Biochemist: The target is dihydrodipicolinate reductase from Rhodobacterales, possibly just one domain: MCPKTNRFPPTVNAMSVPMALVLVMSLATPCWAQGTQNIRTRDEFLALVEGARLSTLGMVMRIRGDGSITGRAFGTPLRGTWDWSDTYFCSALRFGGRNHARNCQTVMVISHTLRMTEDEGRGLFTDFWLRR

The starting binder is a nanobody: QVQLVESGGGLVQPGGSLRLSCVDSRSISSTRYMNWYRQAPGKERELVAALYRDGFANYADSVKGRFTISRDNAKNTVYLQMRDLKPEDTAVYYCNLSESLFATNAPWGQGTQVTVSS

In silico complex, binder last:
């Protein structure tokens, strides 16, 4: 059960759980479900990335709940900060002696990868494999 | 997409040098990143060097000090000068022009083979 956020209290319902209804409800909000899932909240995002190593070509990083990022890019140390703004993951990175300015990205789960698309979804995307 | 053409690969002995070229029909003068990647047999593709539009370059630790990336905007060409080549540099080398340093969906050419062997 990926999302811990429930904006509504559970409805009072007599539909306790026949076996078929349990299966339907387990399909309601899986954060690793097949296909695609847009990540729209900070809590959803942290449930996916906290404790995971995110890797792609030439970069590996860890994203922490305190707003910090650490890792490596081109075999050199990578550091950064992030925040969640509106529905975007916004990060600023430093590696290889250069600052890479804050950019806000859409976040989507695609199969076994996390797709981050720059410029609020208008830019290019990077797919990260997650390993725990 | 066949618009990227890598060349300059070949067979060379350890310690030798090669210069790779990448010609793209798109203008490189406005491209944010001009990159070289390589893929050795049985390994994942890796980023080797990146050249920023302002002329700054980043290199993988394994090639730093031996490889130099550069460009000639008039010839619409990106170069990778490789010196002091080692057997572990054996790979197919690919260039890529992109607006994102780590973009996953960047188009790939056929690449150019570099083989370092005695």
């Amino acid at each position: 059960m990926c999302p811990k956020t429930n904006r509504f209290p559970p409805t009072v319902n007599a539909m306790s759980v026949p076996m078929a209804l349990v299966l339907v409800m387990s399909l309601a909000t899986p954060c690793w479900a097949q296909g695609t899932q847009n990540i729209r909240t900070r809590d959803e995002f942290l449930a996916l990335v906290e404790g995971a190593r995110l890797s792609t070509l030439g970069m590996v990083m860890r994203i922490r709940g305190d707003g910090s990022i650490t890792g490596r890019a081109f075999g050199t140390p990578l550091r950064g900060t992030w925040d969640w703004s509106d529905t975007y993951f916004c990060s600023a990175l430093r590696f290889g002696g250069r600052n890479h300015a804050r950019n806000c990205q859409t976040v989507m789960v695609i199969s076994h990868t996390l797709r981050m698309t720059e410029d609020e979804g208008r830019g290019l995307f990077t797919d990260f494999w997650l390993r725990r | 997409q066949v618009q990227l053409v890598e060349s300059g690969g070949g067979l060379v002995q350890p310690g030798g040098s090669l210069r790779l070229s990448c010609v793209d029909s798109r203008s490189i003068s406005s491209t944010r990143y001009m990159n070289w990647y390589r893929q050795a047999p049985g390994k994942e593709r890796e980023l080797v060097a990146a050249l920023y539009r302002d002329g700054f370059a980043n290199y993988a630790d394994s090639v730093k000090g031996r490889f130099t990336i550069s460009r000639d905007n008039a010839k619409n060409t990106v170069y990778l000068q490789m010196r002091d080549l080692k057997p572990e540099d054996t790979a197919v080398y690919y260039c890529n022009l992109s607006e994102s340093l780590f973009a996953t969906n960047a188009p790939w050419g056929q690449g150019t083979q570099v083989t370092v062997s005695s």

Where does it sit?

Structural biologist: On strands and loops carrying the target's Phe74, Phe95, Arg98, His100 and Leu124. All structures and outcomes here are computed, with no binding measurements behind them. Numbering is sequential along each chain, not an antibody scheme.

Biochemist: The first step is p.Tyr52His with p.Tyr59Trp, in the binder's CDR2. Tyr52 packs against target Arg98 and His100, hydrogen-bonding to the latter, while Tyr59 grazes target Phe74. Is it true that predicted binding is unaffected?

Structural biologist: No, it is predicted to drop, and the variant has no reliable placement. The shorter histidine may not reach tyrosine's partners, though either mutation could be responsible. The starting design remains the running best.

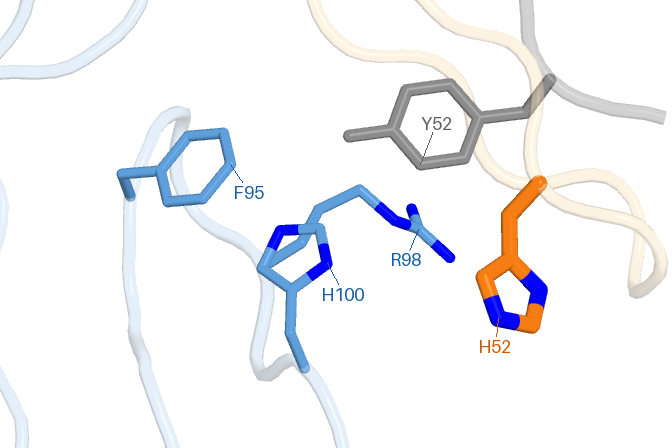
Binder p.Tyr52His near target Phe95, Arg98 and His100, with the old side chain gray, the new one orange and target residues blue. The close-ups each come from a single predicted structure, whose polar contacts are dashed; some don't hold up in repeat predictions, and the text doesn't count them.

Biochemist: In CDR3, Ser98 brushes target Leu124, and Glu99 brushes target Glu118 and Leu124. Is p.Ser98Phe with p.Glu99Ser an improvement or a regression?

Structural biologist: A predicted regression, with no dependable pose. Such light contacts don't explain the loss.

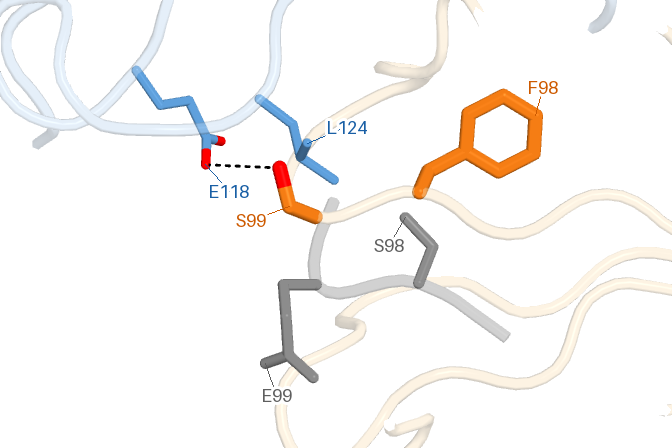
Binder p.Ser98Phe and p.Glu99Ser near target Glu118 and Leu124.

Biochemist: Also in CDR3, Leu101 rests against target Phe74 and Phe95, and Asn105 against target Phe125. Quick check on p.Leu101Trp with p.Asn105Ile: gain, loss, or wash?

Structural biologist: A computed loss, leaving the placement uncertain. Tryptophan may be too bulky beside those rings, but its effect isn't isolated.

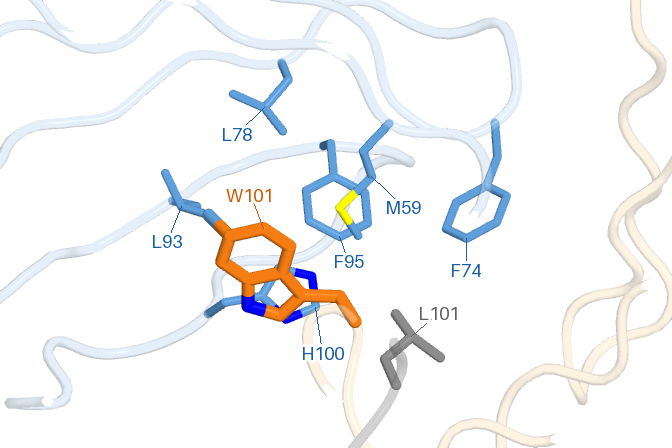
Binder p.Leu101Trp near target Phe74, Leu93 and Phe95.

Biochemist: Asn58 in CDR2 lies against target Phe74, and binder Asn105 against target Phe125. Does p.Asn58Asp with p.Asn105Asp improve binding?

Structural biologist: No, predicted binding worsens, and no clear pose emerges. Both mutations keep the size but add negative charge, which may be costly to bury against an aromatic ring at one position or the other.

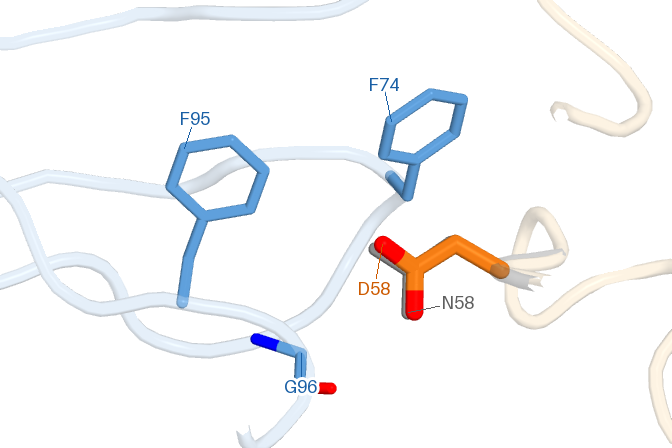
Binder p.Asn58Asp near target Phe74, Phe95 and Gly96.

Biochemist: In CDR2, Phe56 leans on target Arg98, and Asn58 on target Phe74. How does p.Phe56Val with p.Asn58Phe fare against the running best?

Structural biologist: It is predicted to fare worse and can't be placed reliably. Valine offers arginine neither an aromatic face nor a polar group, which may contribute.

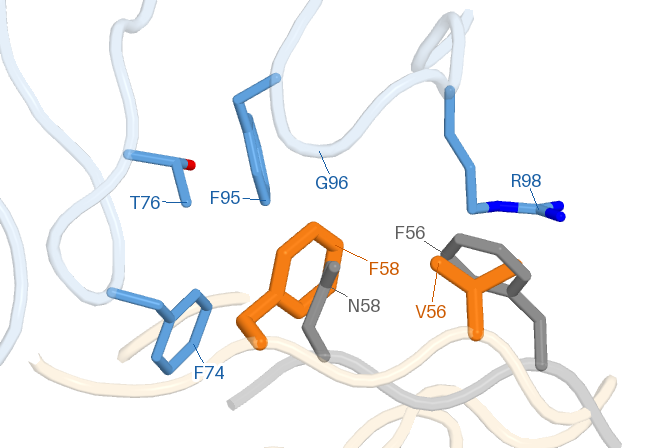
Binder p.Phe56Val and p.Asn58Phe near target Phe74, Phe95 and Arg98.

Biochemist: Next come p.Ala50Thr and p.Phe56Thr, replacing CDR2 residues that touch target Phe74 and Arg98, respectively. Is it true that binding would be unaffected?

Structural biologist: Yes, essentially unaffected in the prediction, so the running best stays. Binder Thr56 hydrogen-bonds to target Arg98, but binder Thr50 has no steady contact, and Tyr52 loses its hydrogen bond to target His100. The gain and losses may cancel.

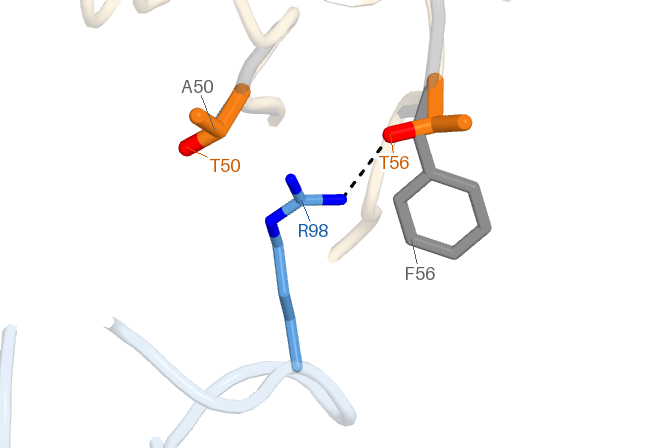
Binder p.Ala50Thr and p.Phe56Thr with target Arg98.

Biochemist: Now p.Phe56Val with p.Glu99Pro, replacing the ring against target Arg98 and the light touch on target Glu118 and Leu124. Improvement or regression?

Structural biologist: A modelled regression, without a trustworthy pose. Valine resembles threonine but lacks its hydroxyl, and proline may distort CDR3. Either could hurt.

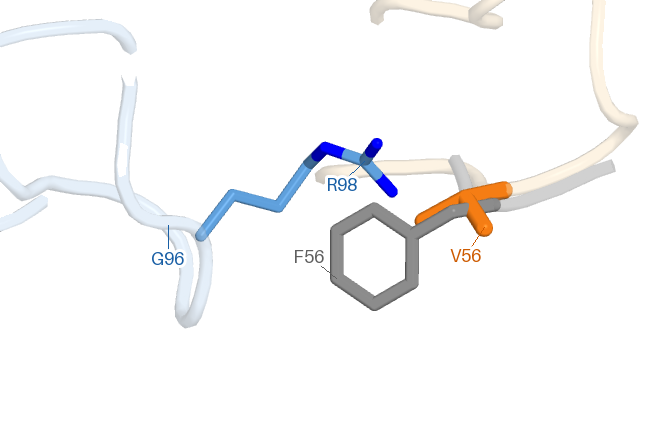
Binder p.Phe56Val near target Gly96 and Arg98.

Biochemist: Binder Asn58 sits against target Phe74, which binder Tyr59 only skims. For p.Asn58Leu with p.Tyr59Ile: gain, loss, or wash?

Structural biologist: A predicted gain, and both mutations carry forward. Leu58 contacts target Phe74, Phe95 and Gly96, while Ile59 stays peripheral and binder Ala50 loses its contact with target Phe74. Broader nonpolar packing by leucine is a plausible reason, though the two mutations aren't separated.

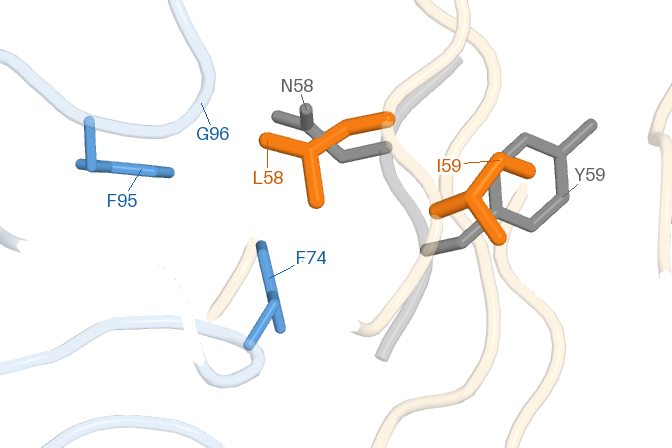
Binder p.Asn58Leu and p.Tyr59Ile near target Phe74, Phe95 and Gly96.

Biochemist: In CDR3, Ser100 hydrogen-bonds to target Glu118 and contacts target Leu124, while Glu99 grazes both. Does p.Glu99Met with p.Ser100Tyr improve binding?

Structural biologist: No, computed binding is worse. The pose shifts, putting Met99 against target Gln105 and Glu118, and Tyr100 against target Leu93. Binder Arg32 gains a salt bridge to target Glu118, and binder Tyr33 replaces Tyr52 at target His100, but binder Phe102 leaves target Phe95. The new contacts apparently don't repay those lost.

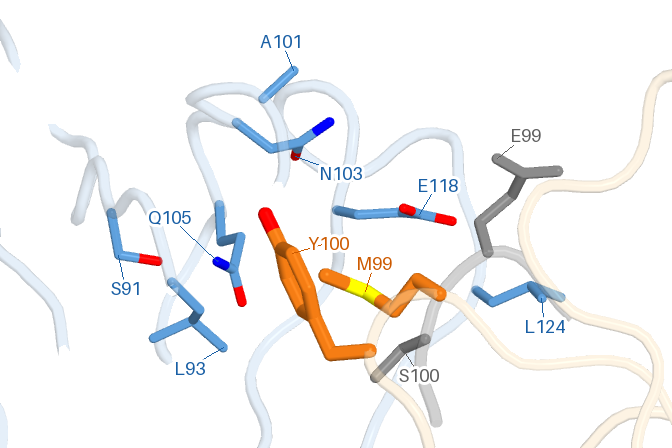
Binder p.Glu99Met and p.Ser100Tyr near target Leu93, Gln105 and Glu118.

Biochemist: Ala103 in CDR3 nestles against target Leu124, and binder Glu99 still skims target Glu118 and Leu124. How does p.Glu99Phe with p.Ala103Trp fare?

Structural biologist: Far worse than the running best in the prediction, with no settled placement. Two large rings may crowd this stretch of the loop.

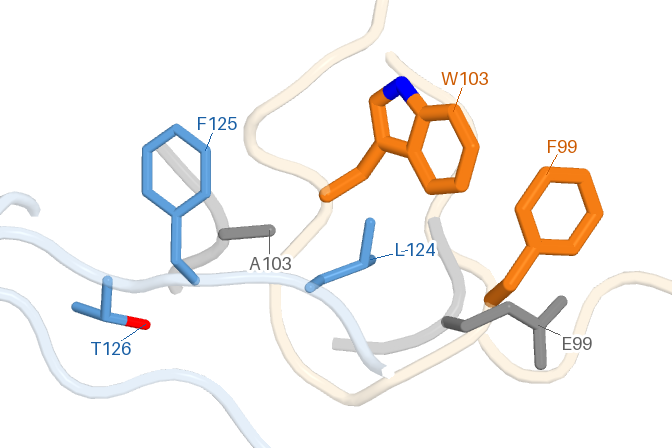
Binder p.Glu99Phe and p.Ala103Trp near target Leu124, Phe125 and Thr126.

Biochemist: Arg32 in CDR1 has no steady contact, while binder Leu58 touches target Phe74, Phe95 and Gly96. Is it true that p.Arg32Lys with p.Leu58Tyr would leave binding unaffected?

Structural biologist: No, predicted binding rises, making this the running best. Lys32 has no steady contact either, but the pose shifts and Tyr58 lies over target Gly96 and Gly97. Binder framework residues Tyr37 and Arg45 now meet target Phe74, and Leu47 trades packing there for a backbone hydrogen bond. Tyr37 leaves target Leu57, and binder Tyr52 loses its hydrogen bond to target His100. Glycines expose flat backbone that may suit a ring, though the gain belongs to the pair.

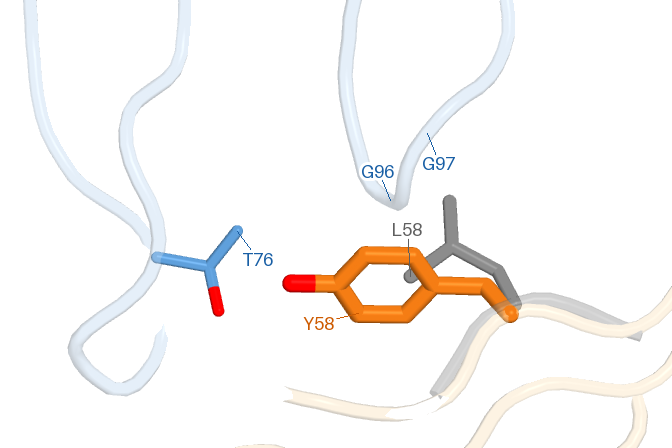
Binder p.Leu58Tyr near target Thr76, Gly96 and Gly97.

Biochemist: Binder Tyr52 now hydrogen-bonds to the target's Gly96 backbone and contacts its Arg98 and His100, while Tyr58 covers the target glycines. Is p.Tyr52Phe with p.Tyr58Trp an improvement or a regression?

Structural biologist: A large predicted regression, with no reliable pose. Phenylalanine lacks the bonding hydroxyl and tryptophan is bigger, so aromatic character alone seems insufficient.

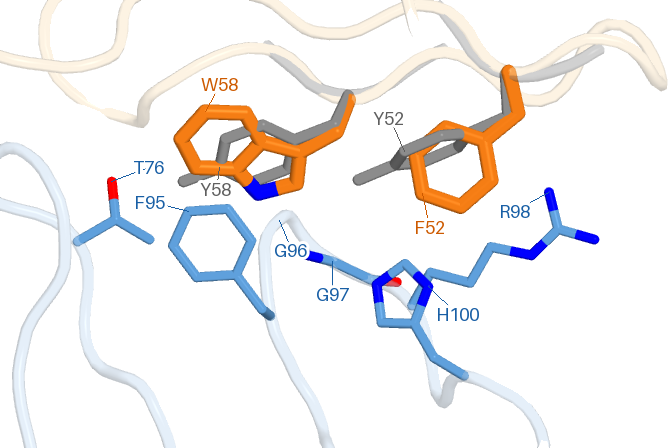
Binder p.Tyr52Phe and p.Tyr58Trp near target Gly96, Gly97, Arg98 and His100.

Biochemist: Asp54 in CDR2 forms a salt bridge with target Arg98, and binder Tyr58 rests on target Gly96 and Gly97. For p.Asp54Asn with p.Tyr58Leu: gain, loss, or wash?

Structural biologist: A large computed loss, and the placement is unresolved. Leucine served at position 58 earlier, so the lost charge is the likelier cause, although the pose has shifted since then.

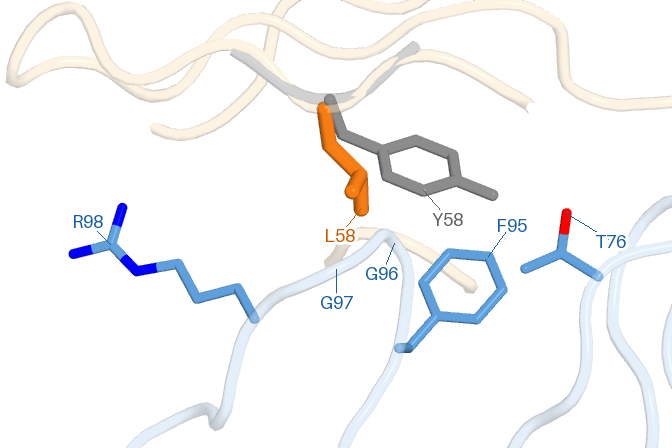
Binder p.Tyr58Leu near target Gly96, Gly97 and Arg98.

Biochemist: Thr31 in CDR1 has no lasting contact, and binder Asn105 now hydrogen-bonds to the target's Phe125 backbone. Does p.Thr31Ile with p.Asn105Asp improve binding?

Structural biologist: Yes, in the prediction, and both join the running best. Ile31 makes no steady contact, and Asp105 settles against target Leu124. Binder Ser100 loses target Glu118 and Leu124, and binder Leu101 loses target Leu93, so the contacts don't explain the gain. Asp105 also featured in the losing step with Asp58, which suggests that its partner or the earlier pose was the problem.

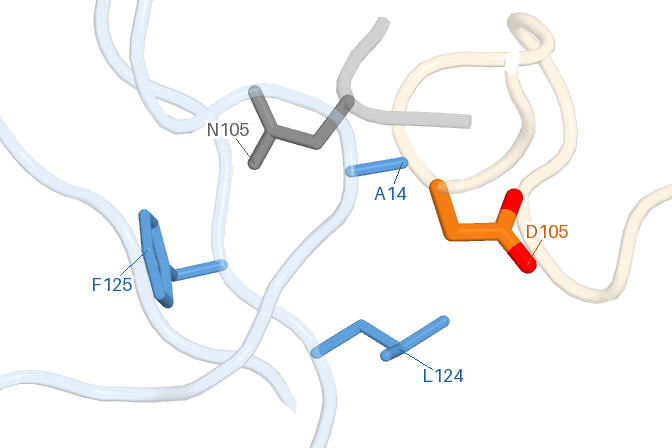
Binder p.Asn105Asp near target Ala14, Leu124 and Phe125.

Biochemist: Phe102 in CDR3 sits among target Met59, Ala73, Leu78, Leu93 and Phe95, and binder Asp105 touches target Leu124. How does p.Phe102Thr with p.Asp105Ser fare?

Structural biologist: It is predicted to fare much worse, without a convincing pose. Threonine probably can't fill that hydrophobic pocket, though the serine may contribute too.

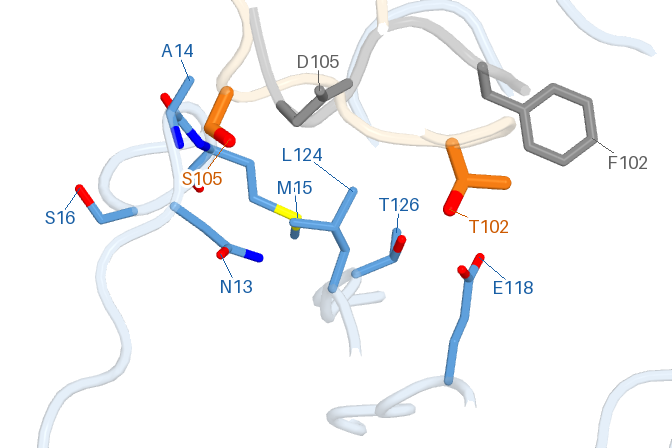
Binder p.Phe102Thr and p.Asp105Ser near target Met15, Leu124 and Thr126.

Biochemist: Binder Tyr52 now hydrogen-bonds to the target backbone at Phe95 and Gly96 while touching target Arg98 and His100, and Tyr58 still covers the glycines. Is it true that p.Tyr52Gln with p.Tyr58Ser would leave binding unaffected?

Structural biologist: No, predicted binding drops sharply, with no clear placement. Both replacements can form hydrogen bonds, so what is missing may be the reach and flat surface of the rings.

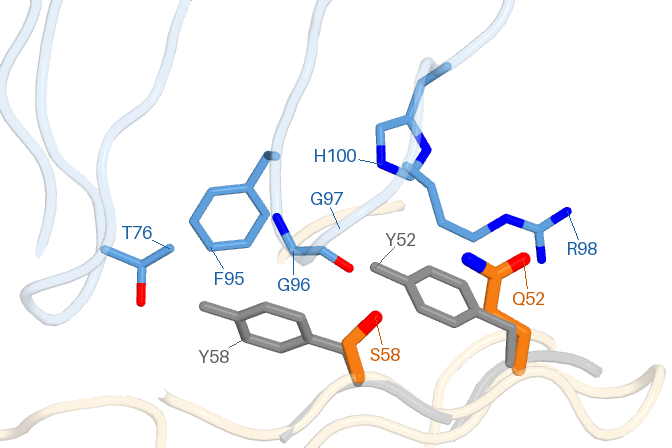
Binder p.Tyr52Gln and p.Tyr58Ser near target Phe95, Gly96, Gly97 and Arg98.

Biochemist: Binder Tyr52 has those same contacts, and Thr104 in CDR3 just brushes target Phe125 and Thr126. Is p.Tyr52Glu with p.Thr104Asn an improvement or a regression?

Structural biologist: A steep modelled regression, and the pose is uncertain. Glutamate might seem suited to target Arg98, but it has no ring and can't donate a hydrogen bond. That probably matters more than the peripheral threonine.

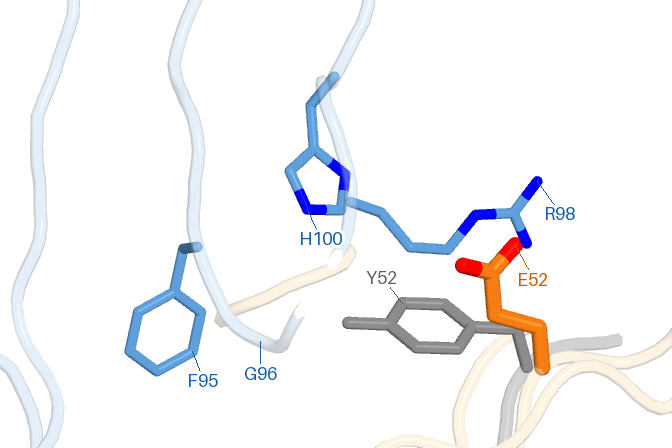
Binder p.Tyr52Glu near target Phe95, Gly96, Arg98 and His100.

Biochemist: Binder Asp54 pairs with target Arg98, and Phe102 occupies the target pocket around Met59 and Phe95. For p.Asp54Gly with p.Phe102Asn: gain, loss, or wash?

Structural biologist: A heavy predicted loss, with no dependable placement. Glycine can't form the salt bridge, and asparagine is a polar substitute for a buried ring. Either might account for it.

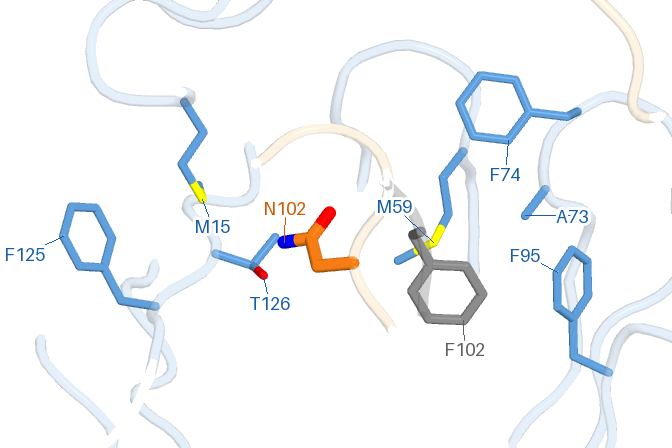
Binder p.Phe102Asn near target Met59, Ala73 and Phe95.

Biochemist: Which design is best overall?

Structural biologist: The one carrying p.Thr31Ile, p.Arg32Lys, p.Asn58Tyr, p.Tyr59Ile and p.Asn105Asp. It is predicted to be far better than the start, with moderate confidence in its interface. Its sequence is: QVQLVESGGGLVQPGGSLRLSCVDSRSISSIKYMNWYRQAPGKERELVAALYRDGFAYIADSVKGRFTISRDNAKNTVYLQMRDLKPEDTAVYYCNLSESLFATDAPWGQGTQVTVSS

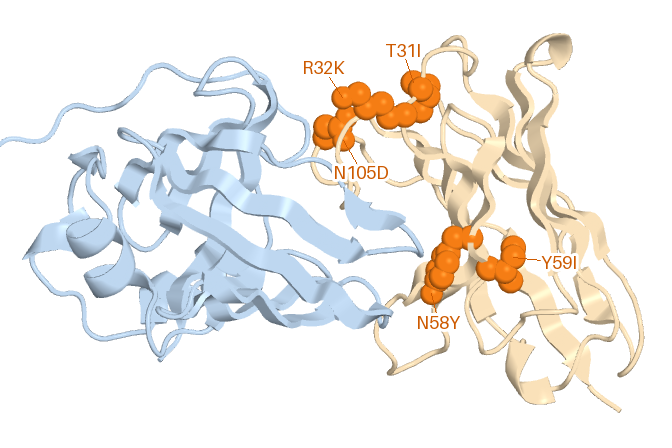
The whole final complex, with the target pale blue, the binder pale orange and side chains that differ from the start as orange spheres.

Biochemist: So what does this target want from a binder?

Structural biologist: The predictions favor hydrophobic side chains in CDR3, with Phe102 in the target pocket and Leu101 against target Phe95 and His100. In CDR2 they favor Tyr52 for its ring and hydroxyl, a negative Asp54 opposite target Arg98, and Tyr58 over the target glycines. Binder position 56 seems to accept either a ring or a hydroxyl beside that arginine. Framework Tyr37, Arg45, Leu47 and Trp108 gather around target Phe74.

They disfavor small polar residues at binder position 102, replacing Tyr52, neutralizing Asp54, valine at 56, and extra aromatic bulk in CDR3. Every step pairs two mutations, so each single-position preference remains an inference.